# Designing a minibinder against ThiS

The target was ThiS, a small bacterial sulfur carrier in thiamine biosynthesis. The site ran along its last strand and glycine-rich tail and onto the neighboring strands, mixing hydrophobic side chains with charged ones.

Target sequence: MDNRRRIMNITLNGKEKEIAENTSVENLVNELKLKDTPIVAEISGKIIKPENYSSAILEEGNIVELIRFVGGG

Starting binder, 93 residues: EPVEPVEIDKKYKSYFDSVEEVEGGRVKVTLRGNTLYLYRIRDNYYIDFAGRRFTFKNSKIQLKNAKKFVDIYEAGLLPEEDAVVERVGEEEQ

In silico complex, binder last:
């Protein structure tokens, strides 16, 4: 039985990144330790709202942009 | 300190209803009823939008960044206060 996890490639903020198949935006944000940070996620030109992070499944070749806003006065 | 305009890449001008260099060393763009000002002071880049200033420290911006900010605003996710903008997961500029 082949139970090996498949990987896929996305672009994260201009750099290629390997992720597991069936990775959600929520999973990615958690991996990057951004769970408690105000961020904005965009997948291939579309803004993903925080309430949709867990259902937004990344796909091979997706262009992902993550930005965060830090209080600057 | 001197304000300098952001470089205008002709490729991205078609994303906007207007793109114009204006007095005070800023680039004014309009898109879908929104107005944004893009400019540089030394090594920092700025977007003034919706009454707030967004600062990109040592991080060059392009016209496409203004389009993203309009999209963020329309999604209801733009901060209501001035902020520094950081691209997450980027290991080099």
């Amino acid at each position: 039985m082949d139970n090996r996890r498949r990987i896929m490639n996305i672009t994260l903020n201009g750099k290629e990144k390997e992720i597991a198949e069936n990775t959600s935006v929520e999973n990615l944000v958690n991996e990057l330790k951004l769970k408690d940070t105000p961020i904005v996620a965009e997948i291939s030109g579309k803004i993903i709202k925080p309430e949709n992070y867990s259902s937004a499944i990344l796909e091979e070749g997706n262009i992902v942009e993550l930005i965060r806003f830090v209080g600057g006065g | 300190e001197p304000v300098e305009p952001v470089e205008i890449d002709k490729k991205y001008k078609s994303y906007f209803d207007s793109v114009e260099e204006v007095e005070g060393g800023r680039v004014k763009v309009t898109l879908r009823g929104n107005t944004l000002y893009l400019y540089r002071i030394r090594d920092n880049y700025y977007i003034d939008f919706a009454g707030r200033r967004f600062t990109f420290k040592n991080s060059k911006i392009q016209l496409k960044n203004a389009k993203k900010f309009v999209d963020i605003y329309e999604a209801g996710l733009l901060p209501e206060e001035d902020a520094v903008v950081e691209r997450v997961g980027e290991e080099e500029q």

Every structure and binding verdict here came from prediction, and nothing was measured.

In the starting model, the binder's sixth strand paired with target L66, R68 and V70 through backbone hydrogen bonds. Its second helix lay across target V40, E42 and E65, and several binder side chains gathered around target F69. Each mutant was built on the incumbent, meaning the best design so far, and compared with it.

## The paired strand and the helix beside it

What K68L/V85F/R87F did, basically, was reduce predicted binding. Binder K68 had formed salt bridges with target E42 and E65, and binder R87 with E65. The new L68 only packed against those glutamates, while F87 lay on target N13 and I67 and F85 kept the valine's partners. Binder K64 picked up E65, but binder F54 and F69 both left target F69, which may have been the greater cost.

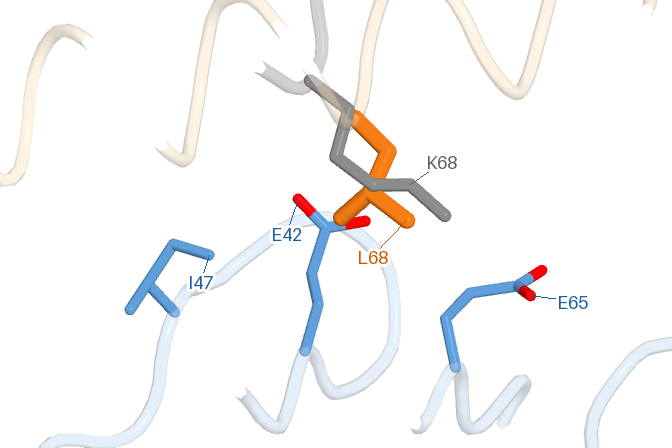
Close-up of K68L with target E42, I47 and E65, showing the old side chain in gray, the new one in orange and target residues in blue. The close-ups each come from a single predicted structure, whose polar contacts are dashed; some don't hold up in repeat predictions, and the text doesn't count them.

Against the target, D82I/A83V/E86K made for a much worse binder in the model. Binder E86 had formed a salt bridge with target R68. Lysine kept the backbone hydrogen bond but put a positive charge beside that arginine, the likeliest source of trouble. I82 remained peripheral, and V83 added packing on target V70.

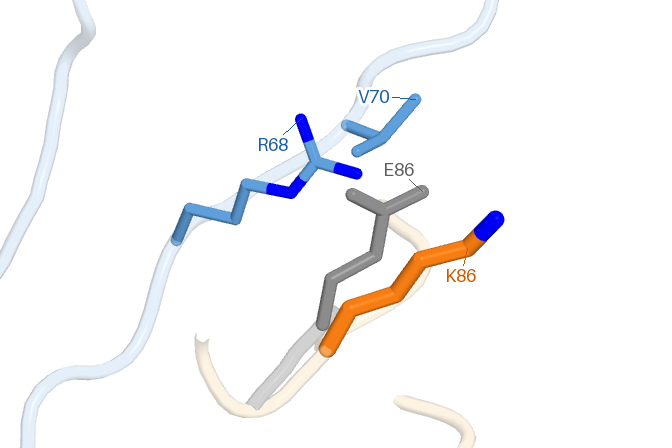
Close-up of E86K with target R68 and V70.

With D71E/A83K/R87K in place, the binder appeared to match the incumbent's predicted binding. Binder E71 still sat near the like charge of target E42, and K83 packed on target F69 as alanine had. K87 gave up the salt bridge to target E65, suggesting that it was dispensable.

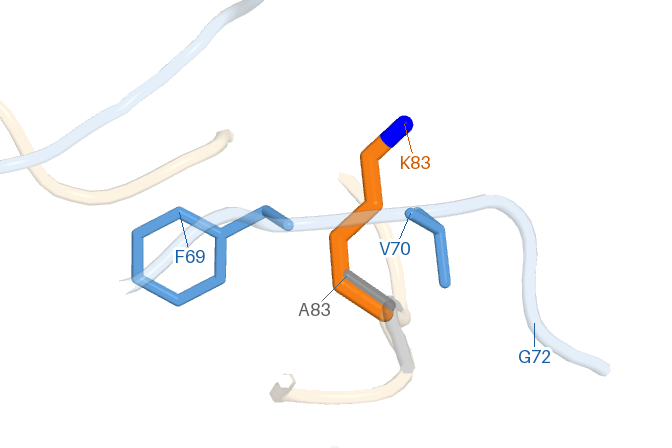
Close-up of A83K with target F69, V70 and G72.

K68L/V85H/V88A sharply reduced predicted binding. Binder V85 had packed on target I67 and F69, while V88 had nestled among target L34, L66, I67 and R68 and made backbone hydrogen bonds to N13 and L66. Neither H85 nor A88 held a steady contact, and L68 traded salt bridges for packing. The pose shifted and binder V84 lost its pairing with target V70, as though the strand had lost its hydrophobic anchors.

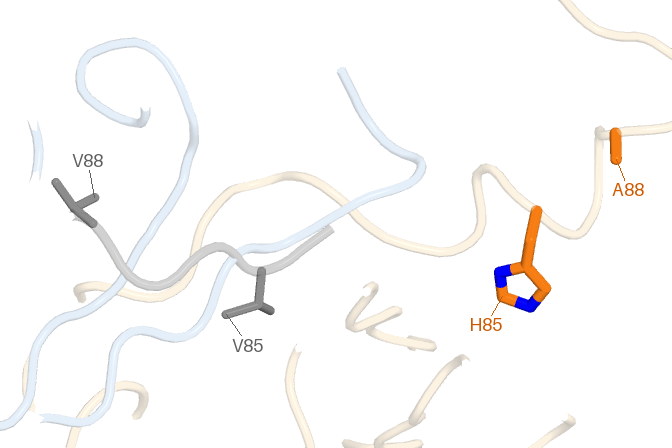
Close-up of V88A and V85H, with the old binder laid onto the new pose.

K68L/A83S made for an essentially unchanged binder in the prediction. Binder L68 packed on target E42, E65 and I67, binder K64 took over the bridge to E65, and S83 stayed against target F69. New packing and a substitute lysine plausibly offset the lost salt bridges.

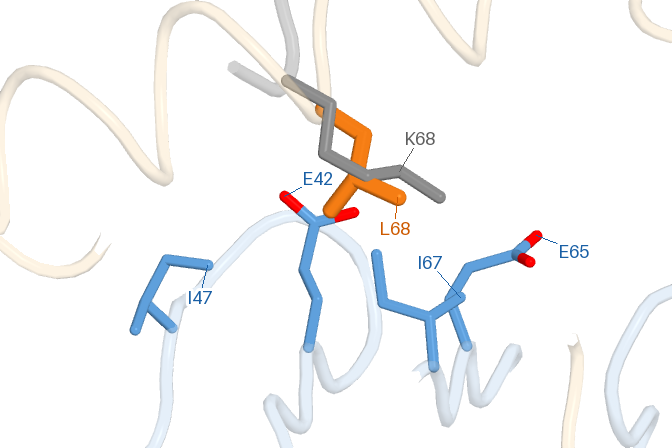
Close-up of K68L with target E42, I47, E65 and I67.

With V85D/R87F/E91D in place, the binder was predicted to underperform the incumbent. Binder D85 left the hydrophobic target I67 and F69 to pair with R68, while F87 moved to target L32 and L34. Those had been the partners of binder residues 86 and 88, so the strand seemed to have slipped in register. The backbone bond from binder V84 to target V70 disappeared, and D91 lost the glutamate's bridge to target K15.

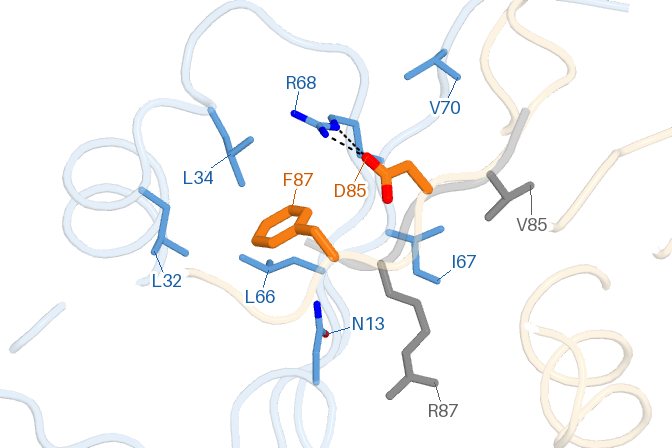
Close-up of R87F and V85D with target N13, L32, L34, L66, I67, R68 and V70.

## The loops flanking the strand

What D82N/R87L did was leave predicted binding about where it was. Binder D82 had only grazed the target's tail, whereas N82 made a backbone hydrogen bond to G72. L87 exchanged the bridge to target E65 for packing on N13, another sign that the arginine was optional.

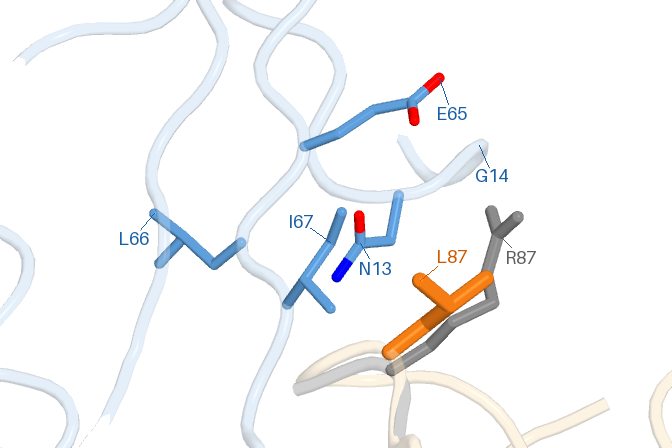
Close-up of R87L with target N13, G14, E65, L66 and I67.

Against the target, L77W/R87Q/G89S made for a far worse predicted binder. Binder L77 had rested on target P50, R87 had bridged to E65, and G89 had brushed N13. The mutant could not be placed with confidence, so there were no reliable new contacts to read. A bulky tryptophan or the loss of a flexible glycine could have been responsible.

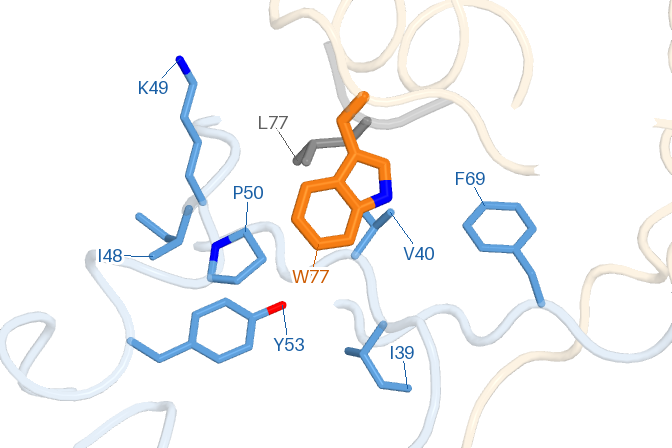
Close-up of L77W with target I39, V40, I48, K49, P50, Y53 and F69.

With V88T/E92D in place, the binder appeared to keep level with the incumbent in the model. Threonine, branched like valine, preserved both backbone hydrogen bonds at binder position 88 and the packing on target L34 and R68, though not on L66 and I67. Similar shape probably sufficed. Binder residue 92 had no steady contact in either form.

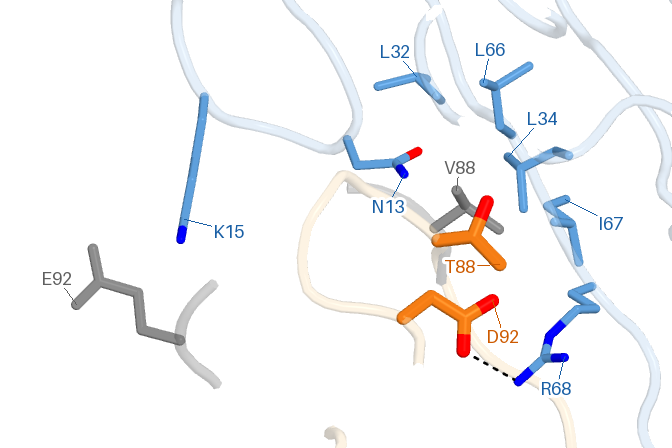
Close-up of V88T and E92D with target N13, K15, L32, L34, L66, I67 and R68.

D71M/L77I left predicted binding much as it was. Binder M71 removed a negative charge near target E42 and packed on I47, while I77 added target V40 to the existing P50 contact. Both looked chemically sensible, yet brought no clear gain, and the starting design remained the incumbent.

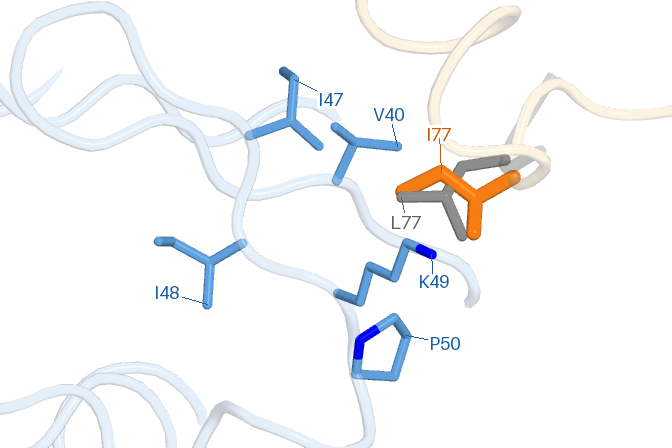
Close-up of L77I with target V40, I47, I48, K49 and P50.

## The surface around target I67 and F69

F69L/V85F/R87F made for a better binder in the prediction and became the incumbent. Binder L69 still packed on target F69, and binder I72 joined it. F85 covered target I67 and F69, while F87 swapped the arginine's salt bridge for packing on N13, E65 and I67, and binder K64 bridged to E65.

The first mutant had carried the same two new phenylalanines, with K68L instead of F69L, so they were not sufficient in every setting. Perhaps the smaller residue at binder position 69 let the helix and the enlarged strand side chains settle together.

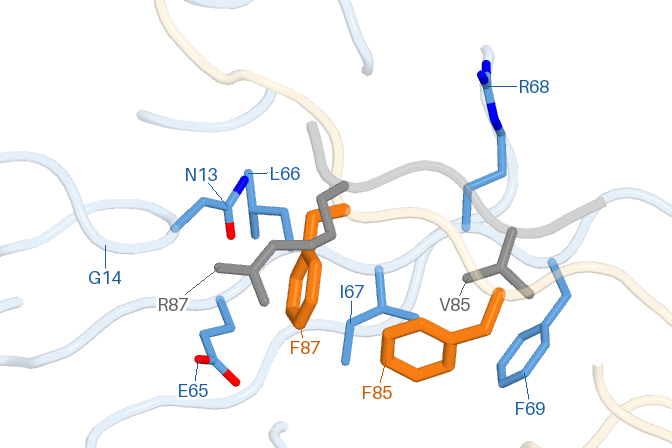
Close-up of R87F and V85F with target N13, G14, E65, L66, I67, R68 and F69.

With K64R/A75N/F85V in place, the binder was predicted to match the new incumbent. Binder R64 lost the bridge to target E65, and V85 kept target F69 but lost I67. Meanwhile N75 reached target K49 as well as I47, and binder L78 gained F69. These changes may have canceled out, but a ring at position 85 did not look essential.

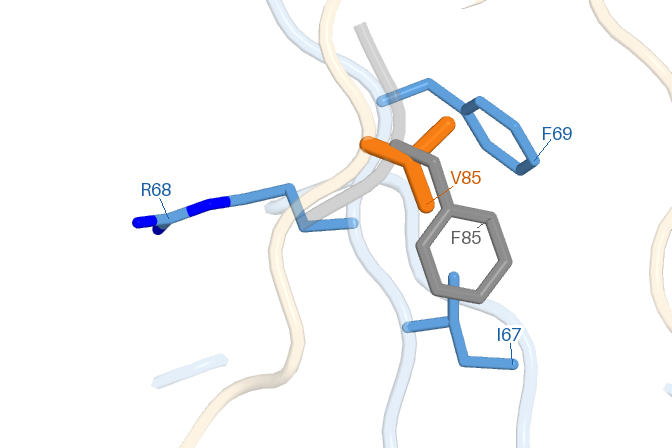
Close-up of F85V with target I67, R68 and F69.

What N65I/K68L did, basically, was boost predicted binding, and both replacements were carried forward. Binder L68 gave up the lysine's salt bridges to pack on target E42, E65 and I67, while binder K67 formed a new bridge to E42. Residue 65 of the binder had no steady contact before or after, though isoleucine may have helped the helix. Since K68L had also appeared in level and losing mutants, any benefit seemed to depend on its surroundings.

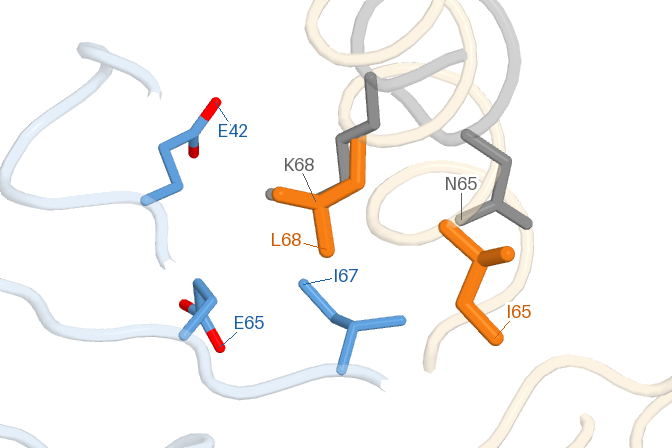
Close-up of K68L and N65I with target E42, E65 and I67.

Against the target, L69W/A83W/E90W made for a much poorer binder in the model. Binder W69 moved from target F69 to I67, W83 reached P38 as well as F69, and W90 lost the glutamate's packing on K15. Binder F54 and I72 both came off target F69, suggesting that the large rings disrupted a closely fitted cluster.

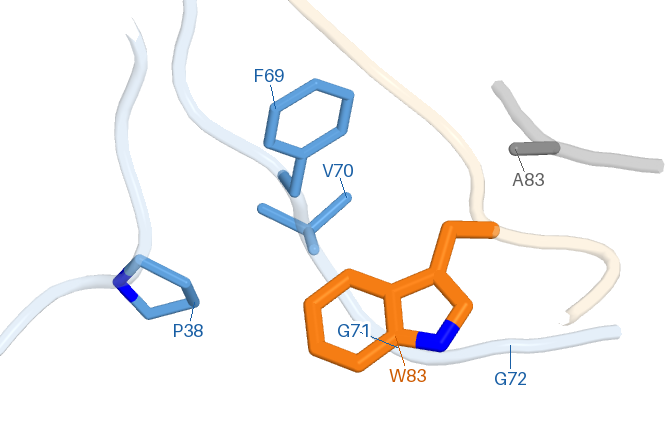
Close-up of A83W with target P38, F69, V70, G71 and G72.

With K13E/F87V in place, the binder was predicted to fall far short of the incumbent. Binder V87 retained target N13 but no longer reached E65 or I67. Residue 13, in the binder's first helix, had no steady target contact either way. That pointed to the lost ring, although an indirect effect of the charge reversal could not be excluded.

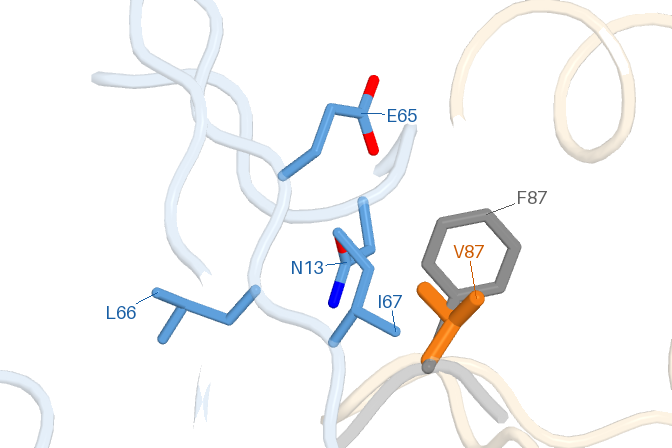
Close-up of F87V with target N13, E65, L66 and I67.

A75M/E86V/F87L cut predicted binding heavily. Binder V86 kept its backbone bond to target R68 but lost the salt bridge, and L87 packed only on N13. M75 added target K49, while binder L68 lost E65 and I67 and binder K67 lost its bridge to E42. Leucine at 87 had been tolerated in place of arginine, but here it probably gave up packing the design had come to rely on.

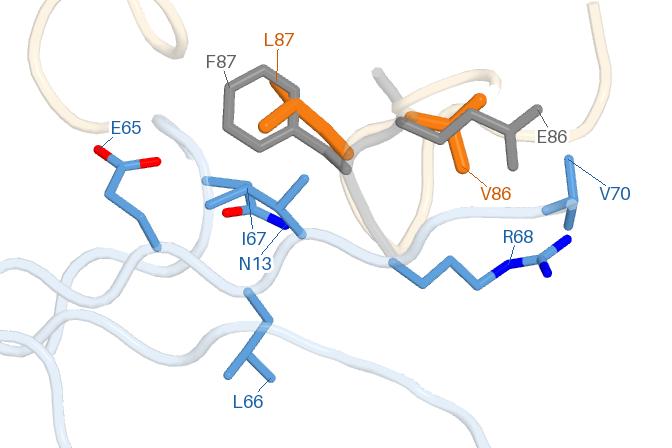
Close-up of E86V and F87L with target N13, E65, L66, I67, R68 and V70.

## The helix and the rim of the site

D71N/P79D/D82E made for a far worse predicted binder. Binder N71 turned a like-charge encounter with target E42 into a hydrogen bond, which should have been welcome. However, D79 lost the proline's packing on target F69, and binder A83 came away too as E82 moved onto the ring. Replacing a rigid, nonpolar loop residue with a charged one was the likeliest cause.

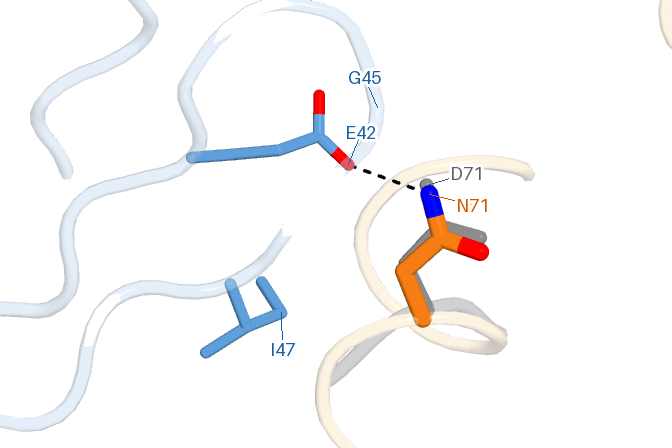
Close-up of D71N with target E42, G45 and I47.

With R53P/Q62P/D82N in place, the binder appeared to outbind the incumbent in the model, and took its place. Neither position 53, in the binder's fifth strand, nor position 62, in its second helix, had a steady target contact before or after. N82 only skimmed the target's terminal glycines, though binder L78 gained packing on target F69. The contacts explained little, and the prolines may have acted by restraining the backbone.

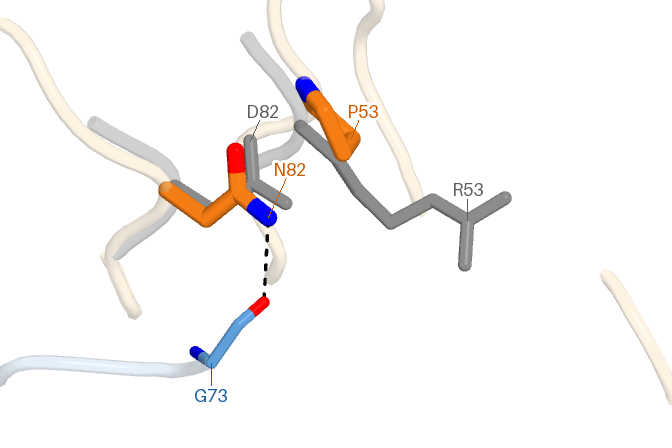
Close-up of D82N and R53P with target G73.

What D71Y/F87M/Q93M did was reduce predicted binding by a wide margin. Binder Y71 left target E42 and packed on G45 and I47, M87 kept all the phenylalanine's partners, and M93 just grazed target L32. The contacts offered no clear explanation, although flexible methionine may have covered the surface less well than a flat ring.

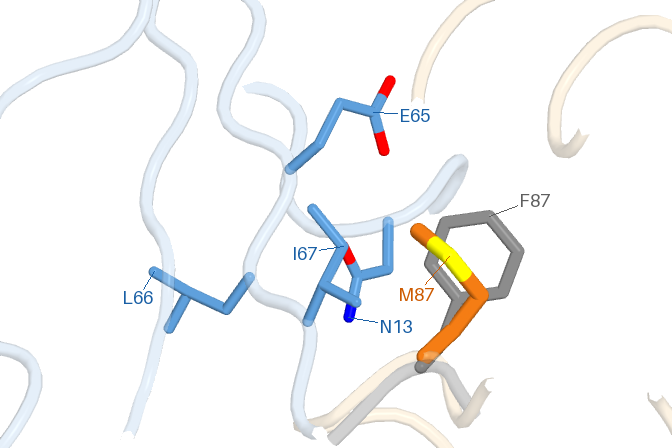
Close-up of F87M with target N13, E65, L66 and I67.

## What the target wanted

The best design was the incumbent left by R53P/Q62P/D82N, carrying R53P/Q62P/N65I/K68L/F69L/D82N/V85F/R87F in all. It was predicted to bind far better than the start, with a confidently modelled interface.

Final binder: EPVEPVEIDKKYKSYFDSVEEVEGGRVKVTLRGNTLYLYRIRDNYYIDFAGRPFTFKNSKIPLKIAKLLVDIYEAGLLPEENAVFEFVGEEEQ

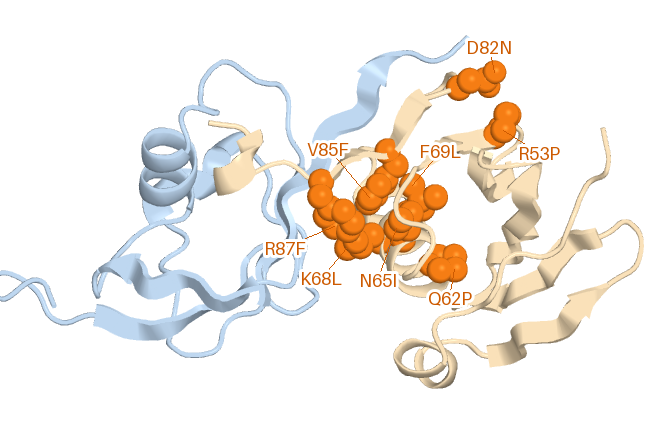
The whole final complex, with the target in pale blue, the binder in pale orange and side chains that differ from the start as orange spheres.

The predictions favored a strand held in register by backbone bonds from binder residues 84, 86 and 88 to target V70, R68 and L66. Along it, they preferred a hydrophobe at 85, glutamate at 86 facing target R68, phenylalanine at 87 over N13, E65 and I67, and a small branched residue at 88 against L34.

They also favored enclosing target F69 with binder F54, L69, I72, L78, P79, A83 and F85. On the helix, L68 packed against target I67 and the glutamates, while K64 and K67 supplied positive partners for target E65 and E42.

The models argued against histidine or aspartate at binder position 85, losing the acid at 86, giving up the ring at 87 once it was established, alanine at 88, aspartate at 79, and tryptophans crowded around target F69. Removing the like charge at binder position 71 never came with a predicted gain. Because every mutant combined replacements, these preferences remained inferences about individual positions.